# Shaping a nanobody against a Salmonella cytoplasmic protein

The target is a cytoplasmic protein from Salmonella enterica, or possibly one domain of it. The site spans strands and neighbouring loops, mixing hydrophobic side chains with polar groups.

Target sequence: MRDIVTFSADNAGPEPDGIKIRPCKYAVAQTGYLVSAAEFEFVPLWRFYCLHCDRPVKLVMAQGQEPAHFMHVDNDLSDIAGTCPFVLKA

Starting nanobody: QVQLVESGGGLVQAGGSLRLSCAASGRTSSILISGWFRQAPGKEREFVAVVSWDGDITDYAHSVKGRFTISRDNAKNTVYLQMNSLKPEDTAVYYCAVNSRIGPYGWKKYWGQGTQVTVSS

The predicted pose of the binder on its target:
Amino acid sequence: MRDIVTFSADNAGPEPDGIKIRPCKYAVAQTGYLVSAAEFEFVPLWRFYCLHCDRPVKLVMAQGQEPAHFMHVDNDLSDIAGTCPFVLKA
Amino acid sequence: QVQLVESGGGLVQAGGSLRLSCAASGRTSSILISGWFRQAPGKEREFVAVVSWDGDITDYAHSVKGRFTISRDNAKNTVYLQMNSLKPEDTAVYYCAVNSRIGPYGWKKYWGQGTQVTVSS
Repeated sequence: MRDIVTFSADNAGPEPDGIKIRPCKYAVAQTGYLVSAAEFEFVPLWRFYCLHCDRPVKLVMAQGQEPAHFMHVDNDLSDIAGTCPFVLKA
Repeated sequence: QVQLVESGGGLVQAGGSLRLSCAASGRTSSILISGWFRQAPGKEREFVAVVSWDGDITDYAHSVKGRFTISRDNAKNTVYLQMNSLKPEDTAVYYCAVNSRIGPYGWKKYWGQGTQVTVSS
């Protein structure tokens, strides 16, 4: 079974110039530990990083039927599109 | 500060299995995350699997989920990648990597030298 949440297959991600950002369940916290988005009850004043490409990600809390997740936040992700599993070429 | 040595690669037929090992030495107490990446000829290095220090969290690339298993042996400072149901597209150099704390406010990724896995059709 894939860990991809259903909202990532629909239209949840932004559409900046041929790049689709997929949500991820895990990130590296600023302390260096691997954390799950699901373990948070609120968004802390922390920095988070993608476990694959080390770029900044943000924690998005669960809303309605969409589970909590991390998403890339950089303005330009073109250099990692297609190599990071969470930054796709559209 | 942290040295990593991969082993266990080789040539295997499709459908076969291999177990990769990554032995860590040096400042191993600072390692918080261990993982595997791979790079096929002409392609970018890609994420394969990751495990937290305490083993509570693991994650996998979609292309290997269900076939590969990452695990740790803390007594040996070694992380493993069990690769089952291997396919020709799994052919790559496999790299061990760790995220290690370098001070109160940072971490750095260290890489091994890689081990070749070749899956024949």

Every structure and outcome here is computed, and none is measured. Numbering runs sequentially along each chain, without an antibody scheme. Each candidate is built from and compared with the parent, the best design so far.

## 1. W107Y and K109R

Problem: In CDR3, W107 lies against target V28, G32, Y49 and D54, while K109 forms a salt bridge with that aspartate. Would the W107Y/K109R candidate bind more weakly than the parent, or more strongly?

Solution: More weakly, by prediction, and with no reliable pose. A smaller ring may cover less surface, or arginine may fit the salt bridge less well.

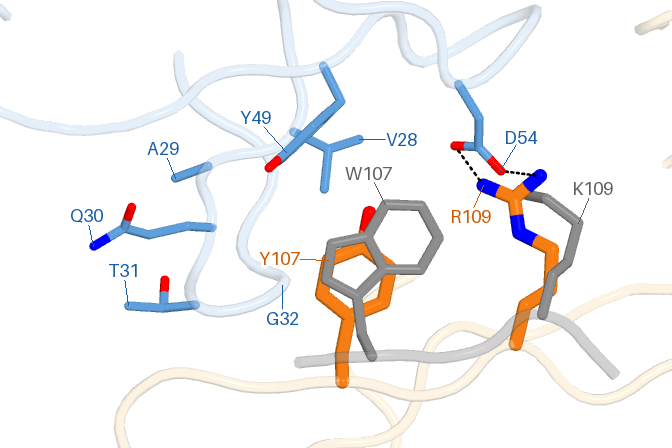
W107Y and K109R near target V28, G32, Y49 and D54, with old side chains gray, new ones orange and target residues blue. Each close-up shows one of several predicted models, with close polar atoms joined by dashes; the text goes by what most predictions agree on, which may be fewer bonds.

## 2. L32E and R101E

Problem: L32 in CDR1 rests on target G32 and Y33, and R101 in CDR3 grazes that tyrosine. Were the binder to carry L32E and R101E, how would it fare?

Solution: Likely worse than the parent, with its modelled placement uncertain. Two carboxylates may be costly to strip of water beside this uncharged patch.

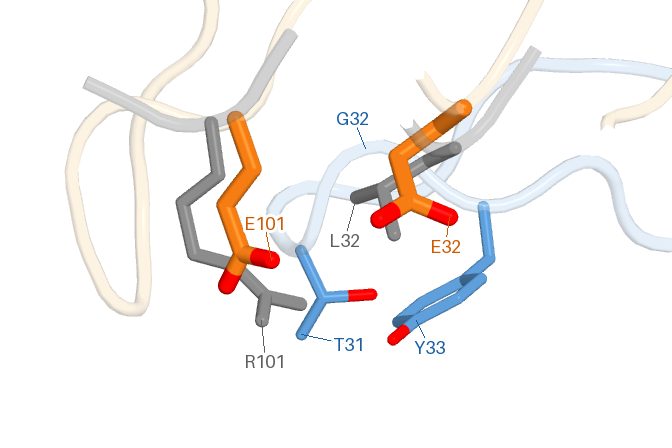
L32E and R101E beside target T31, G32 and Y33.

## 3. S30D and K109T

Problem: S30 in CDR1 has no lasting contact, whereas K109 pairs with target D54. After S30D and K109T, does the binder hold on more or less avidly?

Solution: Less avidly, the prediction suggests, and no clear pose emerges. Short, neutral threonine cannot form the salt bridge, a plausible cost, though S30D may contribute.

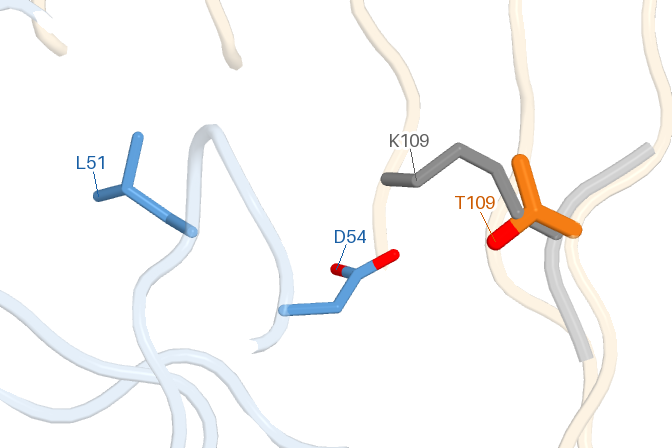
K109T, overlaid on the parent's pose, near target L51 and D54.

## 4. D59S and R101D

Problem: D59 in CDR2 touches target Y26, and binder R101 brushes target Y33. Would D59S with R101D weaken binding or strengthen it?

Solution: Weaker binding is predicted, with contacts left unresolved. An acid at binder position 101 again accompanies a loss and may suit the tyrosine poorly, but neither change is tested alone.

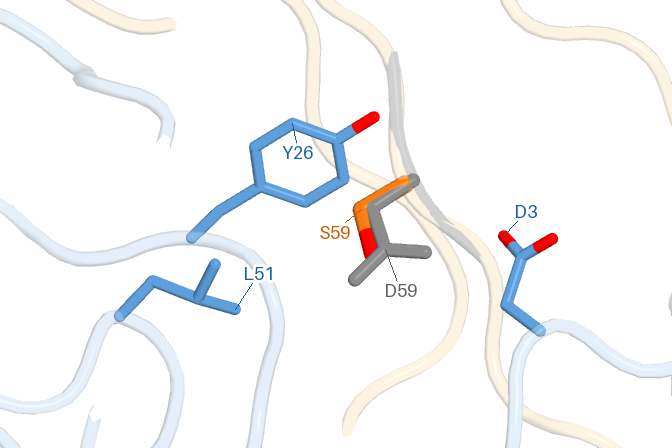
D59S, overlaid on the parent's pose, near target D3, Y26 and L51.

## 5. I33H and V50F

Problem: I33 in CDR1 meets target V28 and L34, while V50 in CDR2 meets target L34 and L51. How would a candidate carrying I33H and V50F fare?

Solution: Likely worse than the parent, and its computed pose is unreliable. Histidine may be too polar for this hydrophobic cluster, or phenylalanine too bulky for valine's space.

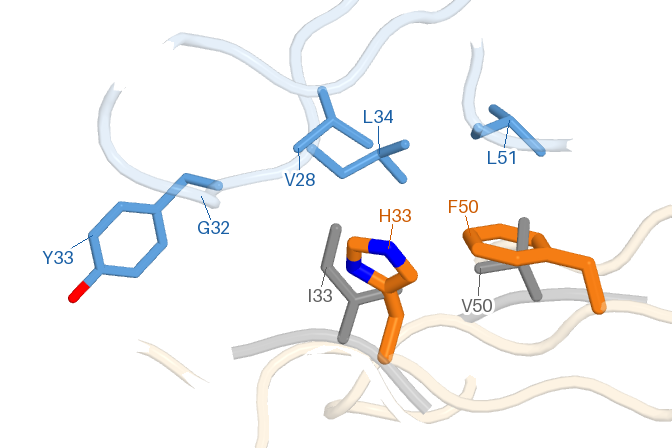
I33H and V50F with target V28, L34 and L51.

## 6. L32V and I57F

Problem: Binder L32 contacts target G32 and Y33, and I57 in CDR2 lies across target Y26, L34 and V35. After L32V and I57F, is binding more or less avid?

Solution: Less avid, as modelled, with no settled placement. Both positions stay hydrophobic, so shape may be the difficulty: valine is shorter, and phenylalanine broader.

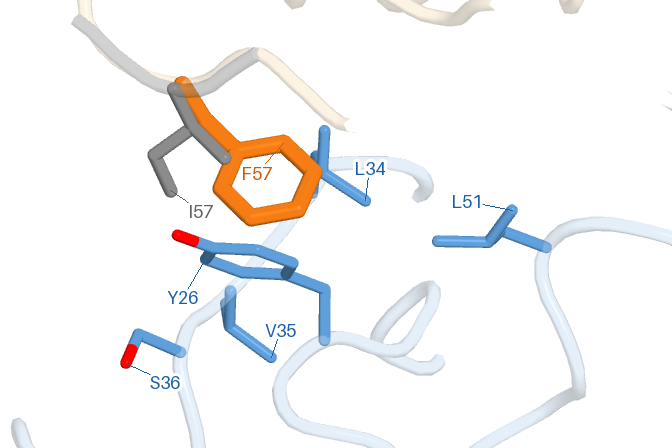
I57F, overlaid on the parent's pose, near target Y26, L34 and V35.

## 7. L32S and G55R

Problem: Binder L32 sits against target G32 and Y33, while G55 in CDR2 has no regular partner. Would the L32S/G55R candidate bind more weakly or more strongly?

Solution: More strongly, by prediction, and it becomes the parent. Binder S32 hydrogen-bonds to the backbone of target G32 and still touches Y33. Binder R55 reaches the target's L34 backbone and forms a salt bridge with its E39. Elsewhere, binder D54 meets target Y33, and binder G106 and target Q30 link backbones, although binder I57 leaves target V35. The added polar bonds probably explain the gain, but the credit cannot be divided between the changes.

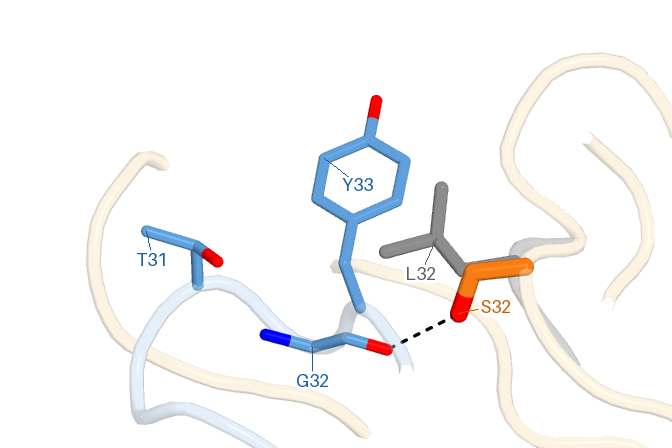
L32S beside target T31, G32 and Y33.

## 8. I33T, S52H, I57T and K109I

Problem: Binder I33, I57 and CDR2's S52 surround target L34, while K109 pairs with target D54. Were the binder to carry I33T, S52H, I57T and K109I, how would it fare?

Solution: Likely far worse than the parent, with no dependable pose computed. The threonines offer less hydrophobic surface, histidine may crowd the leucine, and isoleucine cannot pair with an acid. Any of these could matter.

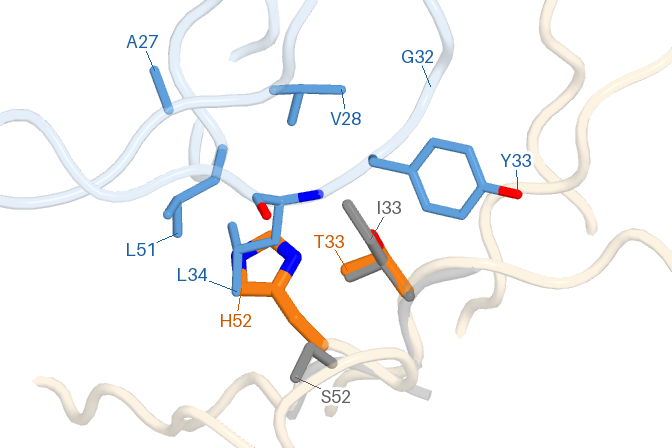
I33T and S52H, overlaid on the parent's pose, near target V28, L34 and L51.

## 9. I33F and P104G

Problem: Binder I33 contacts target V28 and L34, and P104 in CDR3 skims target Q30 and T31. After I33F and P104G, does the binder bind more or less avidly?

Solution: Far more avidly, the prediction says, and both changes carry forward. F33 keeps isoleucine's partners and adds target L51, while G104 makes no lasting contact. The binder shifts, bringing framework F37 onto target H52 and P85 and moving framework E44 from target T83 to G82. Binder F47 and V50 release target H52 and L51, respectively. The larger ring may fill the hydrophobic patch better, and glycine may let CDR3 relax.

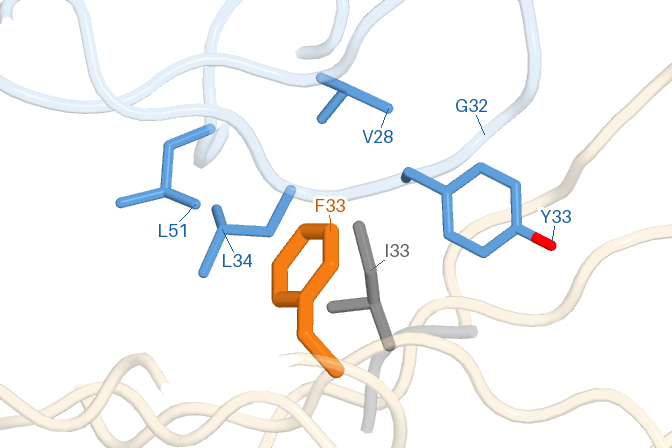
I33F with target V28, L34 and L51.

## 10. S32D, R55L, I57L and D59V

Problem: Binder S32 and R55 bond to the target backbone, and R55 also pairs with target E39. Binder I57 touches target Y26 and L34, while D59 now hydrogen-bonds to that tyrosine and touches target I4 and V5. How would S32D, R55L, I57L and D59V fare together?

Solution: Likely far worse than the parent, with the modelled interface in doubt. Leucine and valine cannot make side-chain hydrogen bonds, so lost polar links are one possible cause.

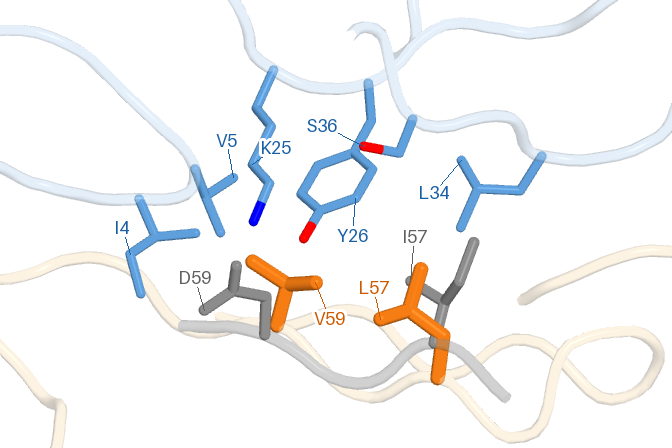
D59V and I57L, overlaid on the parent's pose, near target I4, V5, Y26 and L34.

## 11. F33L, S52V, D54G and D59G

Problem: Binder F33 covers target V28, L34 and L51, and S52 just reaches target L34. Binder D54 leans on target Y33, and D59 on target I4, V5 and Y26. Would F33L, S52V, D54G and D59G make binding weaker or stronger?

Solution: Much weaker binding is expected, and the pose is unclear. Losing the ring may leave a gap, while two glycines may loosen CDR2.

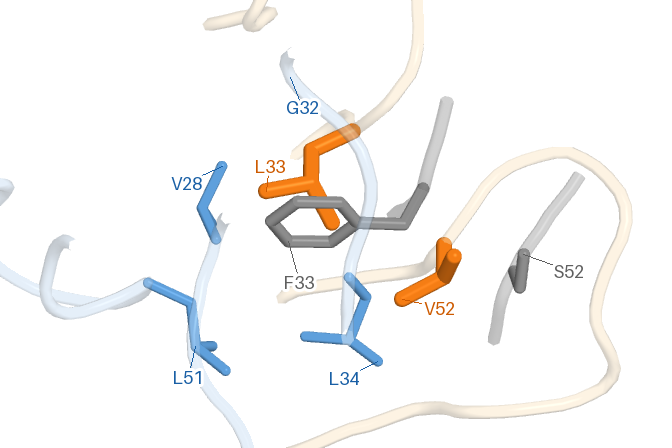
F33L and S52V with target V28, G32, L34 and L51.

## 12. S32T and K109L

Problem: Binder S32 bonds to the target's G32 backbone. K109 bonds to the target's L51 backbone, touches its H52 and pairs with its D54. With S32T and K109L, how would the binder fare?

Solution: Far worse than the parent, by prediction. T32 preserves the hydrogen bond, but L109 finds no stable partner. The pose moves, and binder F37 loses target H52 and P85. Removing lysine's polar anchor seems the likelier cause.

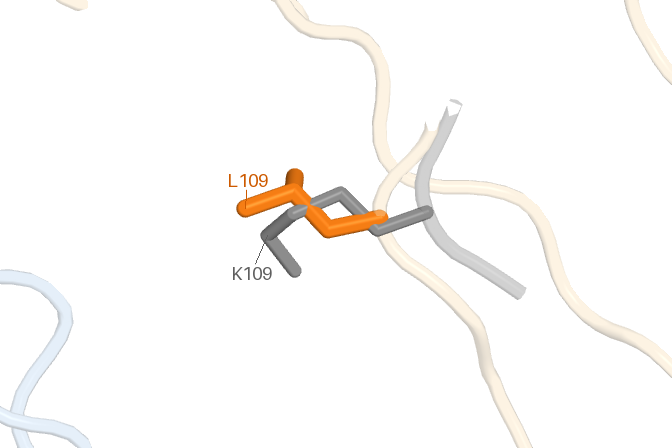
K109L, with the parent overlaid on the new pose and no target residue close enough to draw.

## 13. F33I and K109R

Problem: Binder F33 spans target V28, L34 and L51, while K109 engages target L51, H52 and D54. After F33I and K109R, is binding more or less avid?

Solution: Far less avid, as computed. R109 retains the salt bridge and backbone bond, but I33 falls short of target L51, and in the shifted pose the framework loses target G82, P85 and L88. This suggests that the ring helps seat the binder, although arginine may share the blame.

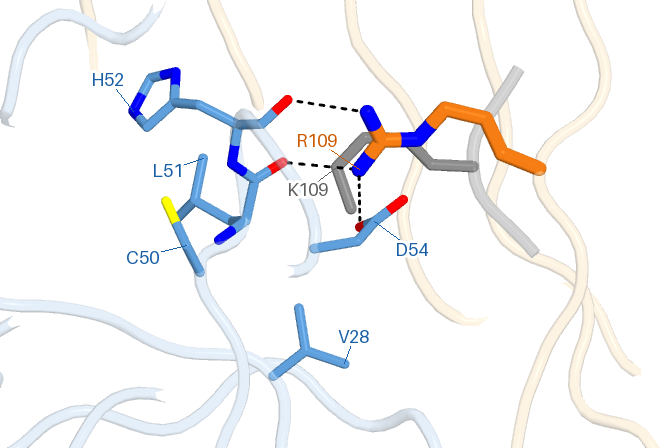
K109R near target L51, H52 and D54.

## 14. S32A and S52R

Problem: Binder S32 bonds to target G32 and touches Y33, while binder S52 grazes target L34. Would the S32A/S52R candidate bind more weakly or more strongly?

Solution: Much more weakly, the prediction indicates, with no trustworthy placement. Alanine lacks the hydroxyl for the backbone bond, and arginine may be too large and charged beside the leucine.

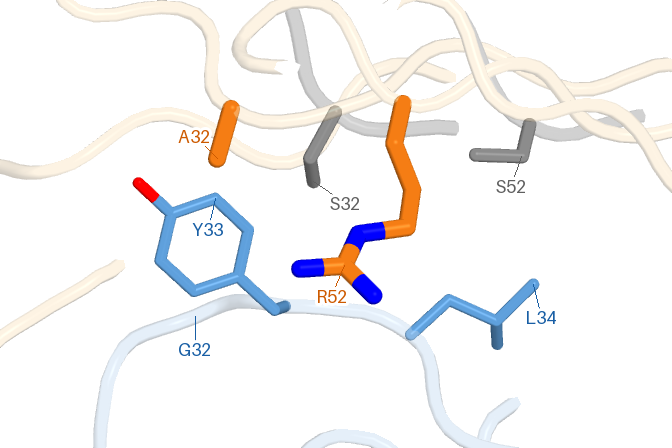
S32A and S52R beside target G32, Y33 and L34.

## 15. D54N, T58V, D59G and R101F

Problem: In CDR2, D54 touches target Y33, T58 has no consistent contact, and D59 engages target I4, V5 and Y26. Binder R101 lies on target G32 and Y33, hydrogen-bonding to that tyrosine and the target's T31 backbone. How would D54N, T58V, D59G and R101F fare together?

Solution: Better, by prediction, making this the new parent. N54 keeps target Y33, V58 and G59 only brush target Y26, and F101 covers target G32 and Y33. Binder F47, S52 and R55 gain packing against target F86, L34 and Y33, respectively, while S32 leaves that tyrosine. Better packing may outweigh the lost hydrogen bonds, and shedding two acids may help, but no change is isolated.

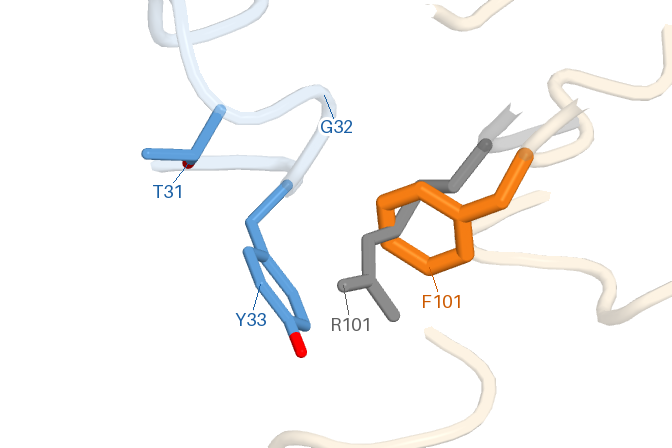
R101F beside target T31, G32 and Y33.

## 16. S52Y and F101L

Problem: Binder S52 rests on target L34, and F101 on target G32 and Y33. After S52Y and F101L, does the binder hold on more or less avidly?

Solution: Less avidly, as modelled. L101 keeps the same partners, and Y52 adds a bond to the target's S36 backbone. However, binder N54 and R55 lose target Y33, and R55 loses its backbone bond to target L34. The bulky new tyrosine may displace its CDR2 neighbours.

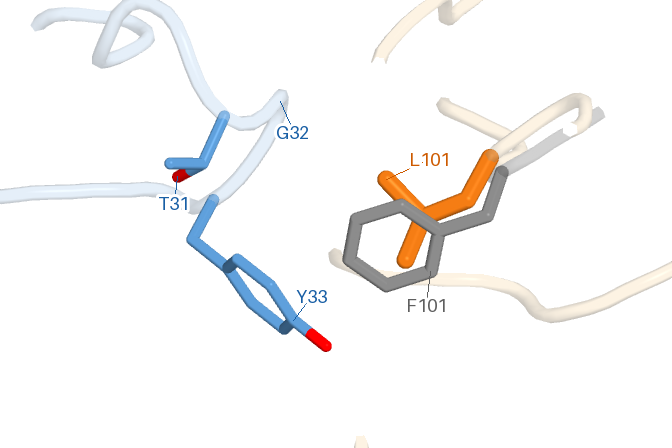
F101L beside target T31, G32 and Y33.

## 17. R55I and K109R

Problem: Binder R55 engages target Y33, L34 and E39, while K109 engages target L51, H52 and D54. Would R55I with K109R weaken binding or strengthen it?

Solution: Far weaker binding is predicted. I55 merely skims target L34. R109 keeps the salt bridge and bonds to the backbones of target L51 and H52, though binder W107 loses target D54. Since R109 stays well connected, losing R55's polar links is probably the larger cost.

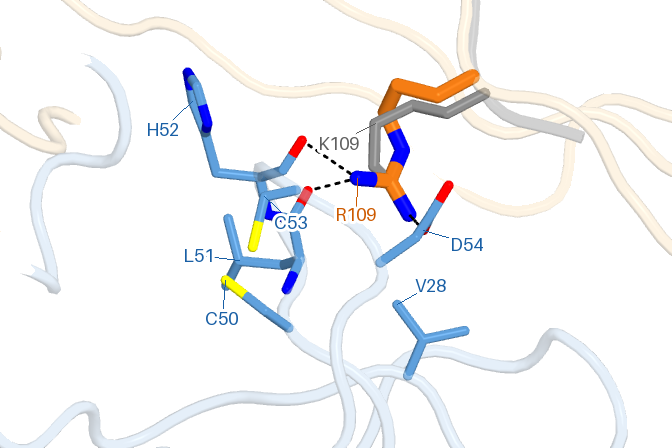
K109R near target L51, H52, C53 and D54.

## 18. R55A, V58Y, N99L and K109R

Problem: Binder R55 and K109 pair with target E39 and D54, respectively. Binder V58 grazes target Y26, and N99 in CDR3 bonds to the target's G32 backbone. Were the binder to carry R55A, V58Y, N99L and K109R, how would it fare?

Solution: Likely far worse than the parent, with no convincing pose computed. Alanine and leucine cannot replace the polar bonds of arginine and asparagine, which may account for the drop.

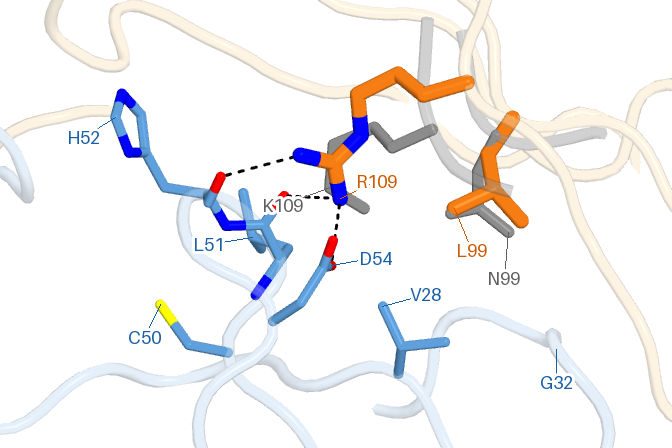
K109R and N99L near target G32, L51, H52 and D54.

## What does this target want from a binder?

The best design is candidate 15, predicted to bind far better than the start. It carries L32S, I33F, D54N, G55R, T58V, D59G, R101F and P104G.

Final sequence: QVQLVESGGGLVQAGGSLRLSCAASGRTSSISFSGWFRQAPGKEREFVAVVSWNRDIVGYAHSVKGRFTISRDNAKNTVYLQMNSLKPEDTAVYYCAVNSFIGGYGWKKYWGQGTQVTVSS

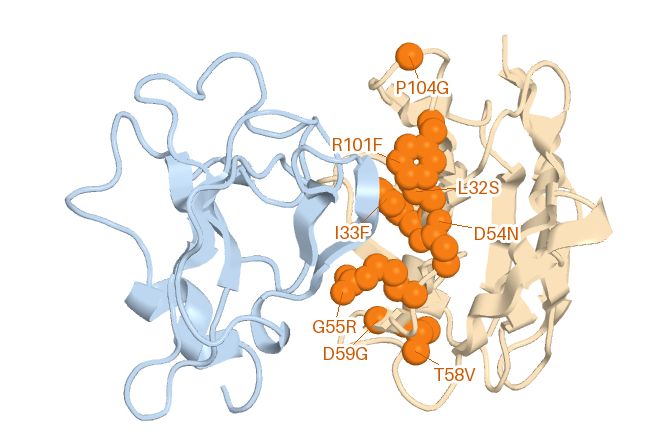
The final complex, with the target pale blue, the binder pale orange and side chains that differ from the start as orange spheres.

Because changes always come in groups, the preferences at single positions are inferences. The predictions favor hydrophobic cover over target Y26, V28, L34 and L51, supplied by binder F33, F47, V50, I57 and W107. Binder F101 adds an aromatic face against target G32 and Y33, while framework F37, R45 and W111 gather around target H52.

Around this core, they favor well-placed polar groups: binder S32 and N99 for the target's G32 backbone, R55 for target E39 and the L34 backbone, and K109 for target D54 and the L51 backbone.

On the binder, they disfavor acids at 32 and 101, smaller or polar residues at 33, bulk at 52, and uncharged replacements for R55 or K109. Even arginine at 109 appears only in candidates predicted to bind worse, so lysine remains the safer choice.